The starting design was an antibody Fv directed at an ABM domain-containing protein.

Target sequence: MLIQTRSMVIEKGHSDKVLERFNGPTPVVDMPGLIDFSVMVNKKSKEHEEVMVLIRWESEEAWKNWEKSDAHIQGHRNKRGQEKPAYLISTTVNMYEVQTVKTGTGTVQQ

Starting design: VH: QVQLVQSGAEVKKPGASVKVSCKASGYTSFEDWVNWVRQAPGQGLEWMGEIDLTVGLAYYDEKFQGRVTMTRDTSISTAYMELSRLRSDDTAVYYCARVLGDFLTYEPYWGQGTTVTVSS VL: DIQMTQSPSFLSASVGDRVTITCRASQSIGDRLAWYQQKPEKAPKRLIYKASNLVSGVPSRFSGSGSGTEFTLTISSLQPEDFATYYCQQLYGASITFGQGTKLEIK

Co-folded model of the target and the binder:
């Protein structure tokens, strides 16, 4: 199992603009071997906000198949010539090979 | 800041091959794409192709199909372009241009250029 | 490949002049066009992206317009540092292509 994280540091007050980009169709979620795709926000800092995308893959092969896919290549071509939004301060991408998974067995009571 | 440093000038005979390197320093992503563009003396810019640094998937312009090979070594942040069966009209300056791959931006950074001279 | 044709190929002008360079695409490319400046023995420098957007740090005397198949780069008042070769670049197709260039020289 492979996890990719994408941390985007955003100027204070602007994270909603980034979050809106994930409201539409997301071709990667249709790929074989994608487990889930999570978009998270952290507004705790006074100076900036963070949007984190977490993508869980069954295997490195599943992730590489996405990278080779027509949907990914067309996405790359469609972004050509675009410039970084002023409110995006930085982006950091990390890849993690998952070592241990523990599944919750507790029951939530209403 | 991203900095791209290309390998030094080369002189080749017709029929030989040349391999130009493009090393990045500073912030980079393994999801970046590297474009290769050449310019013959007194001529315009000619796009040769691009390579995805993640999986090494390359797309070549039809004019270079069969003579160009683009590769990368992510452990040393380096992309390569190899041109085979060189002709005198392959004499040019060869540029790499690295494009950051992410959801929100597409910003090119250019290398300094590599002069390749093909003479008989 | 999408062909990009620039006009004129060569232009002579004086400091302070207004200059317009045009670029025509062989098919519609929407707004997927950039303008580059290149000085001798230097890598190209991007001026304009998405047909009309000024790259950060580029002087406001540069402007771009157009969409579809017809595009223009305008320099409103030439400065000595603006004498260079200018290229349009389409980014719509699977292959990227450049115009043949416009050499701007001092009169």
């Amino acid at each position: 199992m492979l996890i990719q994280t994408r941390s985007m540091v955003i100027e204070k007050g602007h994270s909603d603009k980034v979050l809106e980009r994930f409201n539409g169709p997301t071709p990667v979620v249709d790929m074989p071997g994608l487990i889930d795709f999570s978009v998270m926000v952290n507004k705790k800092s006074k100076e900036h906000e963070e949007v984190m995308v977490l993508i869980r893959w069954e295997s490195e092969e599943a992730w590489k198949n996405w990278e080779k896919s027509d949907a990914h290549i067309q996405g790359h071509r469609n972004k050509r010539g675009q410039e970084k939004p002023a409110y995006l301060i930085s982006t950091t991408v990390n890849m993690y090979e998952v070592q241990t998974v523990k599944t919750g067995t507790g029951t939530v009571q209403q | 800041q991203v900095q791209l440093v290309q390998s030094g000038a080369e002189v080749k005979k017709p029929g030989a091959s040349v391999k130009v390197s493009c090393k990045a320093s500073g912030y980079t992503s393994f999801e970046d794409w590297v474009n290769w563009v050449r310019q013959a003396p007194g001529q315009g810019l000619e796009w040769m192709g691009e390579i995805d640094l993640t999986v090494g998937l390359a797309y070549y312009d039809e004019k270079f199909q069969g003579r160009v090979t683009m590769t990368r070594d992510t452990s040393i942040s380096t992309a390569y372009m190899e041109l085979s069966r060189l002709r005198s009209d392959d004499t040019a300056v060869y540029y790499c241009a690295r494009v950051l791959g992410d959801f929100l931006t597409y910003e090119p950074y250019w290398g300094q250029g590599t002069t390749v001279t093909v003479s008989s | 490949d999408i062909q990009m044709t620039q006009s004129p190929s060569f232009l002579s002008a004086s400091v302070g002049d207004r200059v317009t360079i045009t670029c025509r695409a062989s098919q519609s490319i929407g707004d997927r066009l950039a303008w580059y400046q290149q000085k001798p023995e230097k890598a190209p420098k991007r001026l304009i992206y998405k047909a009309s957007n000024l790259v950060s740090g580029v002087p406001s005397r540069f402007s771009g317009s157009g969409s579809g198949t017809e595009f223009t780069l305008t320099i409103s008042s030439l400065q000595p540092e603006d004498f260079a070769t200018y290229y349009c670049q389409q980014l719509y197709g699977a292959s990227i292509t450049f115009g043949q260039g416009t050499k701007l020289e001092i009169k």

Binder residues carry the prefix H: or L: for the heavy or light chain, and unprefixed residues belong to the target. Numbering is sequential along each chain rather than following an antibody scheme. All structures and binding changes were computed, not measured in the lab.

The heavy chain made most of the interface. In CDR-H3, H:Leu104 sat among Met8, Val18, Arg21, Pro85 and Leu88, a mostly nonpolar pocket. In CDR-H1, H:Phe30 lay against Trp63, Val93 and Met95, while H:Trp33 hydrogen-bonded to His76. CDR-H2 ran along the helical face bearing Glu67 and Ile73. Arg80 formed a salt bridge with H:Glu50 and was cradled by CDR-L3.

## Candidate 1: CDR-H3 and CDR-L3

Applied together, H:L104D, L:A94Q and L:I96W were predicted to be detrimental to binding. H:Leu104 had filled its pocket, the backbone of L:Ala94 had hydrogen-bonded to Arg80, and L:Ile96 had rested against that arginine. The candidate could not be placed reliably, so its new contacts were unknown. Burying a charged aspartate among nonpolar side chains was a plausible cost, though the light-chain edits may also have contributed.

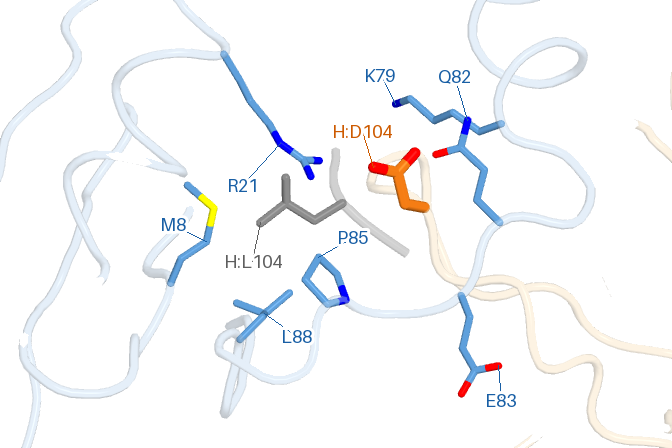
H:L104D laid onto the earlier pose near Met8, Arg21, Pro85 and Leu88, with the old side chain gray, the new one orange and target residues blue. The close-ups each come from a single predicted structure, whose polar contacts are dashed; a bond that most other predictions lack is treated as absent in the text.

## Candidate 2: CDR-H1 and two light-chain loops

In the model, H:W33Q, L:S56H and L:G93E jointly weakened binding. H:Trp33 had offered His76 both a broad ring and a hydrogen bond, L:Ser56 had grazed Glu83, and the L:Gly93 backbone had bonded to Arg80. No dependable pose emerged. Losing the ring or the flexibility of glycine could have hurt, but the effects could not be separated.

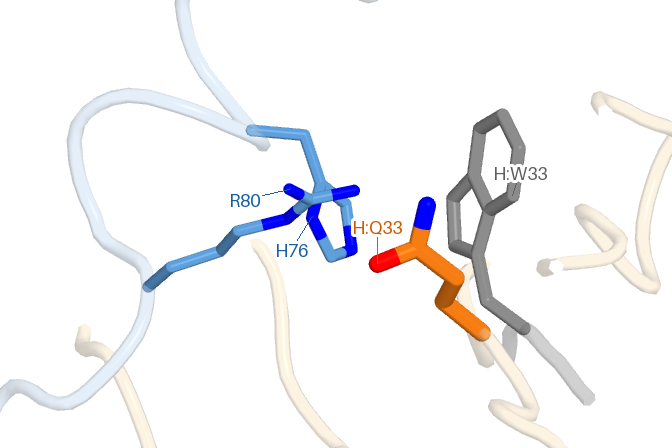
H:W33Q beside His76 and Arg80.

## Candidate 3: phenylalanine in CDR-H1

For the binder carrying H:S29F, predicted association was on par with the working design, which was still the starting sequence. Neither serine nor phenylalanine made lasting contact with the target, so the added nonpolar surface apparently had no partner. Elsewhere, H:Asp102 gained a hydrogen bond to Thr91. The edit was not kept.

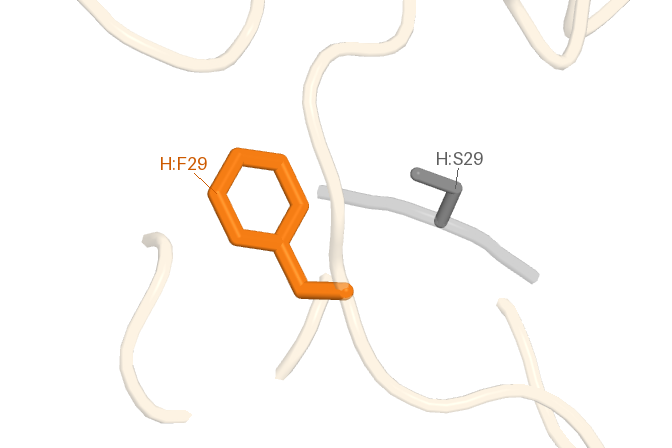
H:S29F, with no target residue close enough to be drawn.

## Candidate 4: leucine to isoleucine

Following H:L104I, computed binding was essentially unaltered. Isoleucine retained the contacts with Met8, Arg21, Pro85 and Leu88 but no longer reached Val18. The pocket seemed to accept a differently branched hydrophobic side chain of the same size. Leucine stayed.

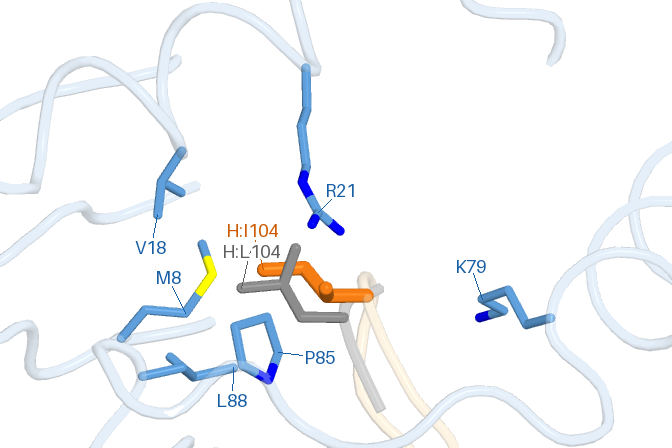
H:L104I among Met8, Val18, Arg21, Pro85 and Leu88.

## Candidate 5: CDR-H1, CDR-H2 and CDR-L3

This candidate combined H:F30V, H:E50T and L:I96E, and the predicted verdict was strongly destabilizing for binding. H:Phe30 had covered Trp63, Val93 and Met95, H:Glu50 had engaged His76 and Arg80, and L:Ile96 had flanked Arg80. Without a trustworthy pose, any explanation was tentative. Valine may have been too small for the nonpolar patch, and changing both neighbors of Arg80 may have disrupted its site.

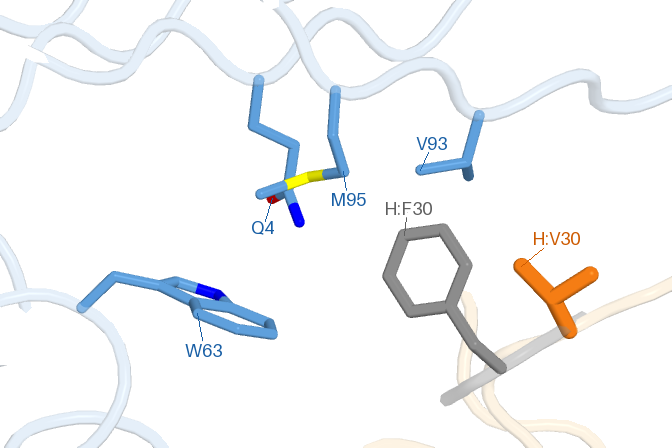
H:F30V near Gln4, Trp63, Val93 and Met95.

## Candidate 6: leucine in CDR-H2

There was reason to expect that H:D52L made binding much stronger. The aspartate had sat close to Glu67, negative charge against negative charge. Leucine instead nestled against Glu67 and His72. Around it, H:Thr54 gained a hydrogen bond to Glu67, and H:Trp33 and H:Tyr59 met Ile73.

Replacing a repelled charge with a similarly shaped nonpolar side chain probably let the loop settle onto the helical face. This candidate became the working design.

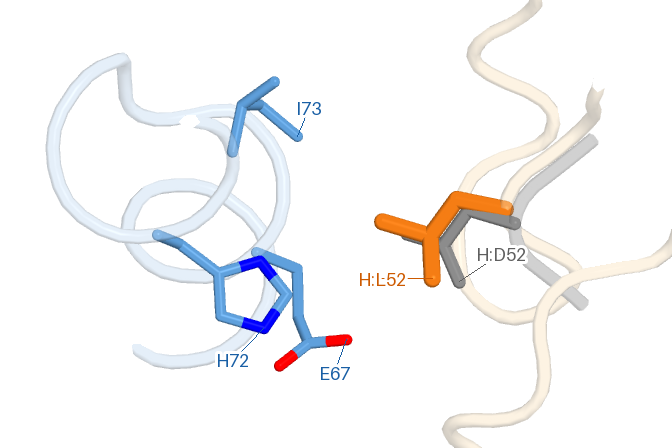
H:D52L beside Glu67, His72 and Ile73.

## Candidate 7: glutamate in CDR-H3

Applied to this binder, H:G101E was predicted to be neutral for binding. Glycine had only brushed Arg6, whereas glutamate hydrogen-bonded to His76 and lay against both His76 and Lys79. The cost of pulling a carboxylate out of water may have offset those contacts. The working design did not change.

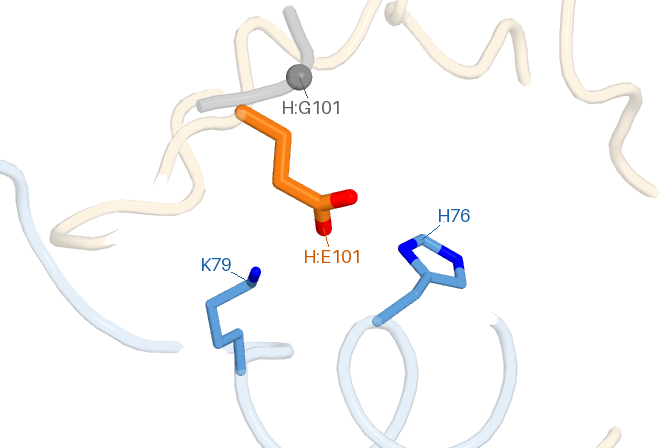
H:G101E beside His76 and Lys79.

## Candidate 8: an edit in each heavy-chain loop

Together, H:E31Y, H:V55Y and H:L104Q sharply weakened predicted binding. H:Glu31 had bonded to Gln4 and paired with Arg6, despite lying near Glu67. H:Val55 had touched Lys64, Glu67 and Lys68, and H:Leu104 had occupied the pocket. The new pose was too uncertain to read. A lost salt bridge, crowding by tyrosine and a polar amide in the pocket were all possible causes.

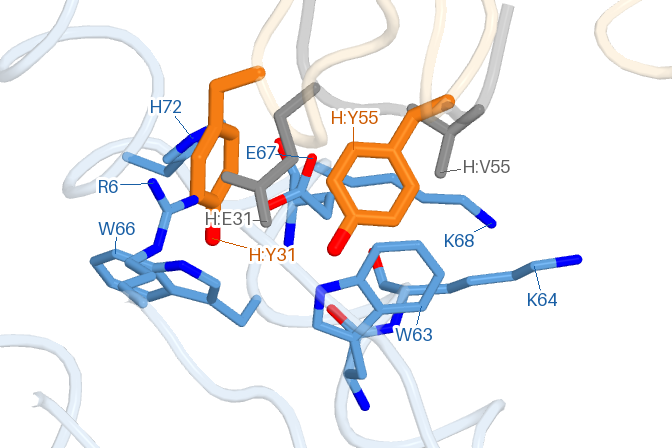
H:E31Y and H:V55Y laid onto the earlier pose near Arg6, Trp63, Lys64, Glu67 and Lys68.

## Candidate 9: arginine at the end of CDR-H3

For the binder carrying H:P108R, modelled association was favored over the working design. Proline had made no consistent target contact. Arginine reached Glu83 with a salt bridge and hydrogen-bonded to the backbone of Gln82. Next door, H:Glu107 paired with Lys84, although hydrogen bonds from H:Glu31 to Gln4 and from L:Ser56 to Glu83 disappeared.

A long, positive side chain appeared to suit this target loop, which offered an acid and accessible backbone. The edit was carried forward with H:D52L.

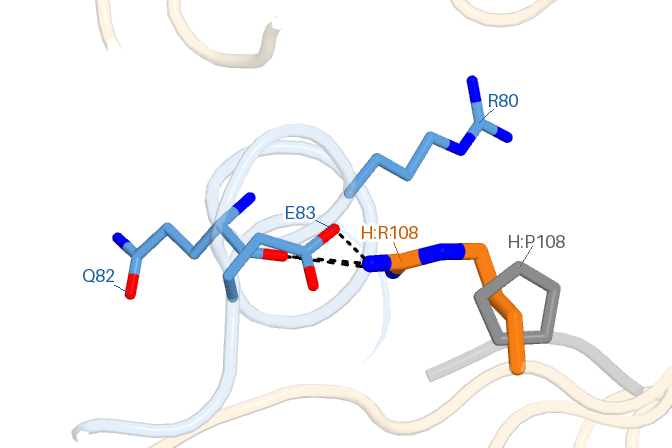
H:P108R beside Arg80, Gln82 and Glu83.

## Candidate 10: CDR-H1, CDR-H3 and CDR-L1

Following H:S29F, H:G101E and L:R32Q, predicted binding was enhanced. H:Glu101 again bonded to and rested on His76, while H:Phe29 found no stable partner. L:Arg32 by now only skimmed Asn78, as did its glutamine replacement. Within CDR-H3, H:Phe103 gained contact with Met8 and H:Thr105 bonded to Thr91, while H:Asp102 lost a backbone bond to Lys79.

Both heavy-chain edits had been neutral alone in earlier backgrounds, and L:R32Q was not tested alone, so the credit belonged to the combination. All three entered the working design.

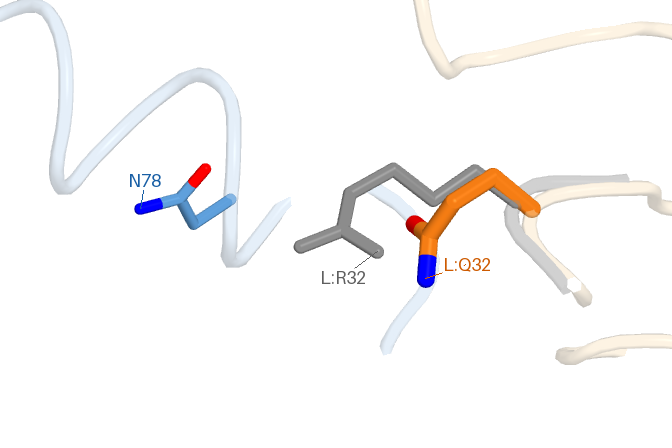
L:R32Q beside Asn78.

## Candidate 11: CDR-H2, CDR-H3 and CDR-L3

The edits were H:L57A, H:R108T and L:A94E, and the computed verdict was neutral for binding. Alanine gave up the contacts of H:Leu57 with Lys68 and Ile73. Threonine lost the bonds of H:Arg108 to Glu83 and the backbone of Arg80 and Gln82. Meanwhile, L:Glu94 formed a salt bridge with Arg77, and CDR-H3 gained contacts with Lys79. Gains may have balanced losses, and none of the edits was kept.

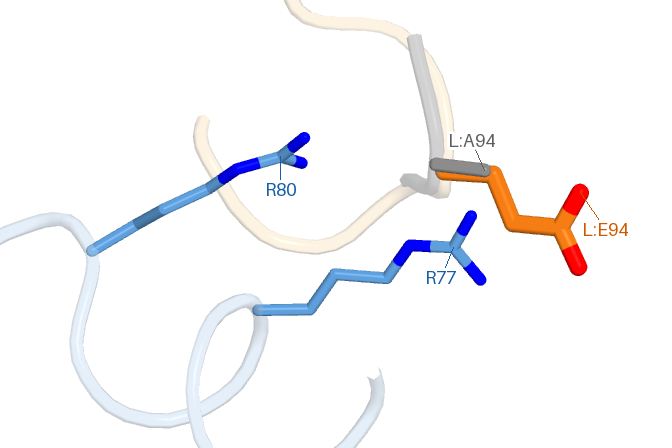
L:A94E beside Arg77 and Arg80.

## Candidate 12: lysine in CDR-H2

H:Y59K was expected to make binding neither stronger nor weaker. Tyrosine had leaned on Ile73, whereas lysine made only glancing contact with Ile73 and Arg77. H:Trp33 also slipped off Ile73, suggesting that this packing was not essential. Tyrosine remained.

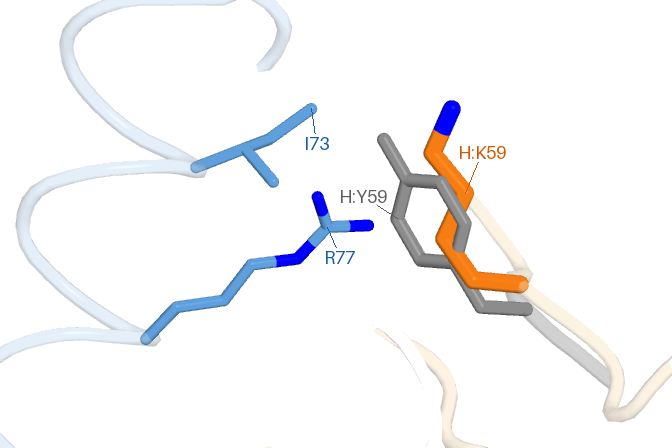
H:Y59K near Ile73 and Arg77.

## Candidate 13: aspartate, phenylalanine and leucine

Applied as a set, H:E101D, H:R108F and L:A94L were predicted to be highly detrimental to binding. The shorter H:Asp101 left His76 and paired with Lys79. H:Phe108 made none of arginine's bonds to the target loop. L:Leu94 kept the backbone bond to Arg80 and added contact with Arg77.

Elsewhere, H:Asp102 lost its salt bridge to Arg6 and H:Phe103 left Met8. The damage may therefore have involved a wider shift of CDR-H3, though no single edit could be blamed.

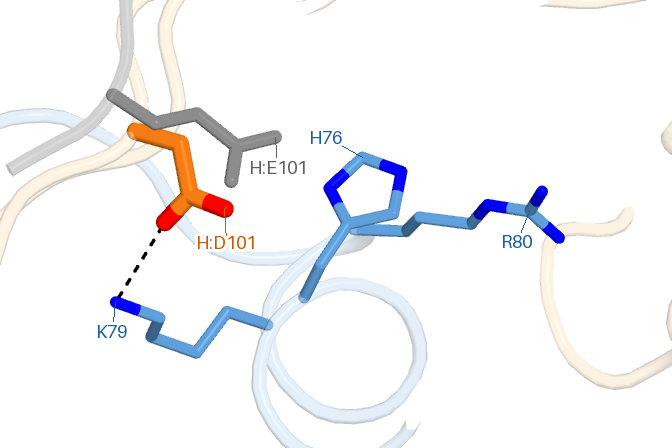
H:E101D near His76, Lys79 and Arg80.

## Candidate 14: glutamate in CDR-L3

On its own, L:A94E left modelled binding about unchanged. Glutamate again paired with Arg77 and preserved the backbone bond that alanine had made to Arg80. However, H:Leu52 lost contact with His72, and H:Arg108 lost its bond to the Arg80 backbone. The new salt bridge brought no evident net benefit, so alanine stayed.

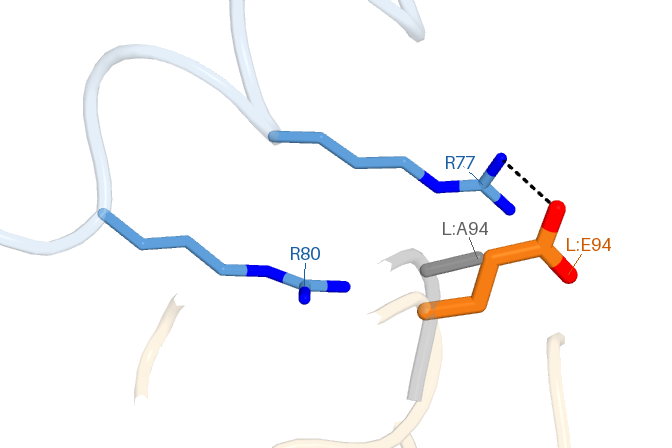
L:A94E with Arg77 and Arg80.

## Candidate 15: CDR-H2 and CDR-H3

For the binder carrying H:T54S, H:E101I and H:R108E, predicted association was disfavored relative to the working design. Serine preserved threonine's contacts with Trp63 and Glu67. H:Ile101 touched His76 and Lys79 but could not supply glutamate's hydrogen bond. H:Glu108 lost arginine's hold on the target loop, perhaps repelled by Glu83. The contacts pointed toward the CDR-H3 edits without isolating either.

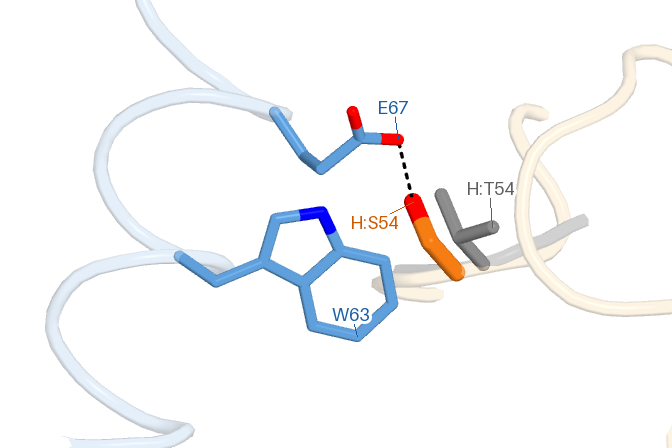
H:T54S beside Trp63 and Glu67.

## Candidate 16: tryptophan in CDR-H2

Following H:E50W, computed binding was largely unaltered. Glutamate's hydrogen bond to His76 and salt bridge with Arg80 gave way to tryptophan lying against Ile73. H:Trp33 lost its bond to His76 and H:Leu52 left Glu67 and His72, while H:Glu31 picked up His72. The interface seemed able to rearrange around the larger ring. The edit was not adopted.

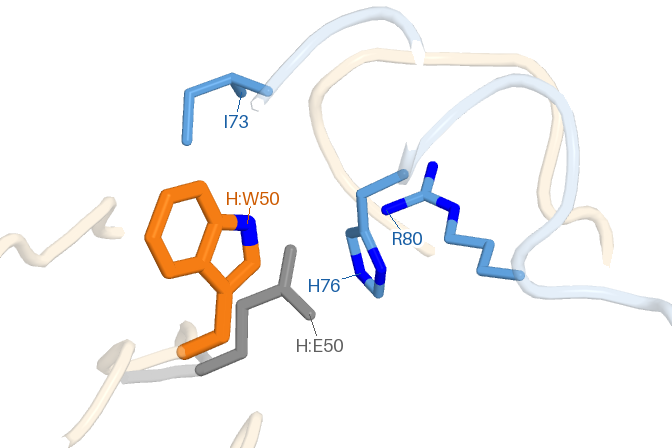
H:E50W near Ile73, His76 and Arg80.

## The final design

The best design was candidate 10, which carried H:S29F, H:D52L, H:G101E, H:P108R and L:R32Q. It was predicted to bind far better than the start, with a confidently modelled interface.

Final design: VH: QVQLVQSGAEVKKPGASVKVSCKASGYTFFEDWVNWVRQAPGQGLEWMGEILLTVGLAYYDEKFQGRVTMTRDTSISTAYMELSRLRSDDTAVYYCARVLEDFLTYERYWGQGTTVTVSS VL: DIQMTQSPSFLSASVGDRVTITCRASQSIGDQLAWYQQKPEKAPKRLIYKASNLVSGVPSRFSGSGSGTEFTLTISSLQPEDFATYYCQQLYGASITFGQGTKLEIK

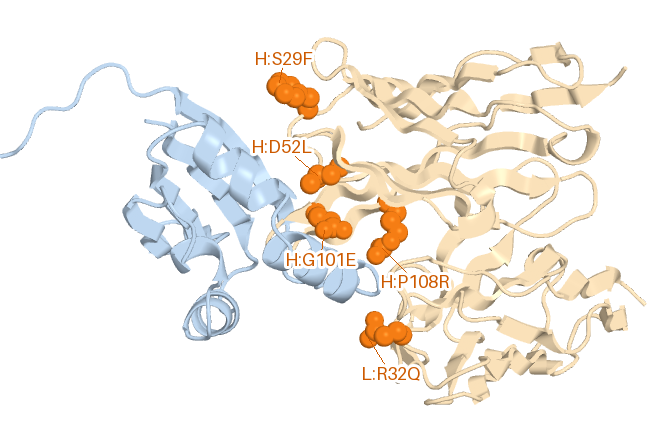
The whole final complex, with the target pale blue, the binder pale orange and side chains that differ from the start as orange spheres.

## What this target wants

The predictions most clearly favored an uncharged, nonpolar side chain beside Glu67 and His72, as H:Leu52 provided. They also favored a long, positive hydrogen-bond donor, H:Arg108, facing Glu83 and the nearby backbone. Replacing that arginine accompanied weaker predicted binding in two combinations but was tolerated in a third.

The rest of the favored interface combined hydrophobic packing with well-placed polar groups. H:Phe30 covered Val93 and Met95, H:Phe103 reached Met8, Phe22, Phe37 and Val53, and H:Leu104 filled a pocket that also accepted isoleucine. H:Trp33, H:Glu50 and H:Glu101 hydrogen-bonded to His76, H:Asp102 paired with Arg6, and CDR-L3 held Arg80 through backbone bonds and nonpolar side chains.

The predictions argued against an acid in place of H:Leu52. Less directly, because these edits came in groups, they discouraged polar replacements for H:Leu104, smaller residues for H:Phe30 or H:Trp33, and bulky or charged replacements for L:Ile96. H:Tyr59 and H:Glu50 each tolerated a very different side chain, and an extra salt bridge to Arg77 did not by itself improve predicted binding.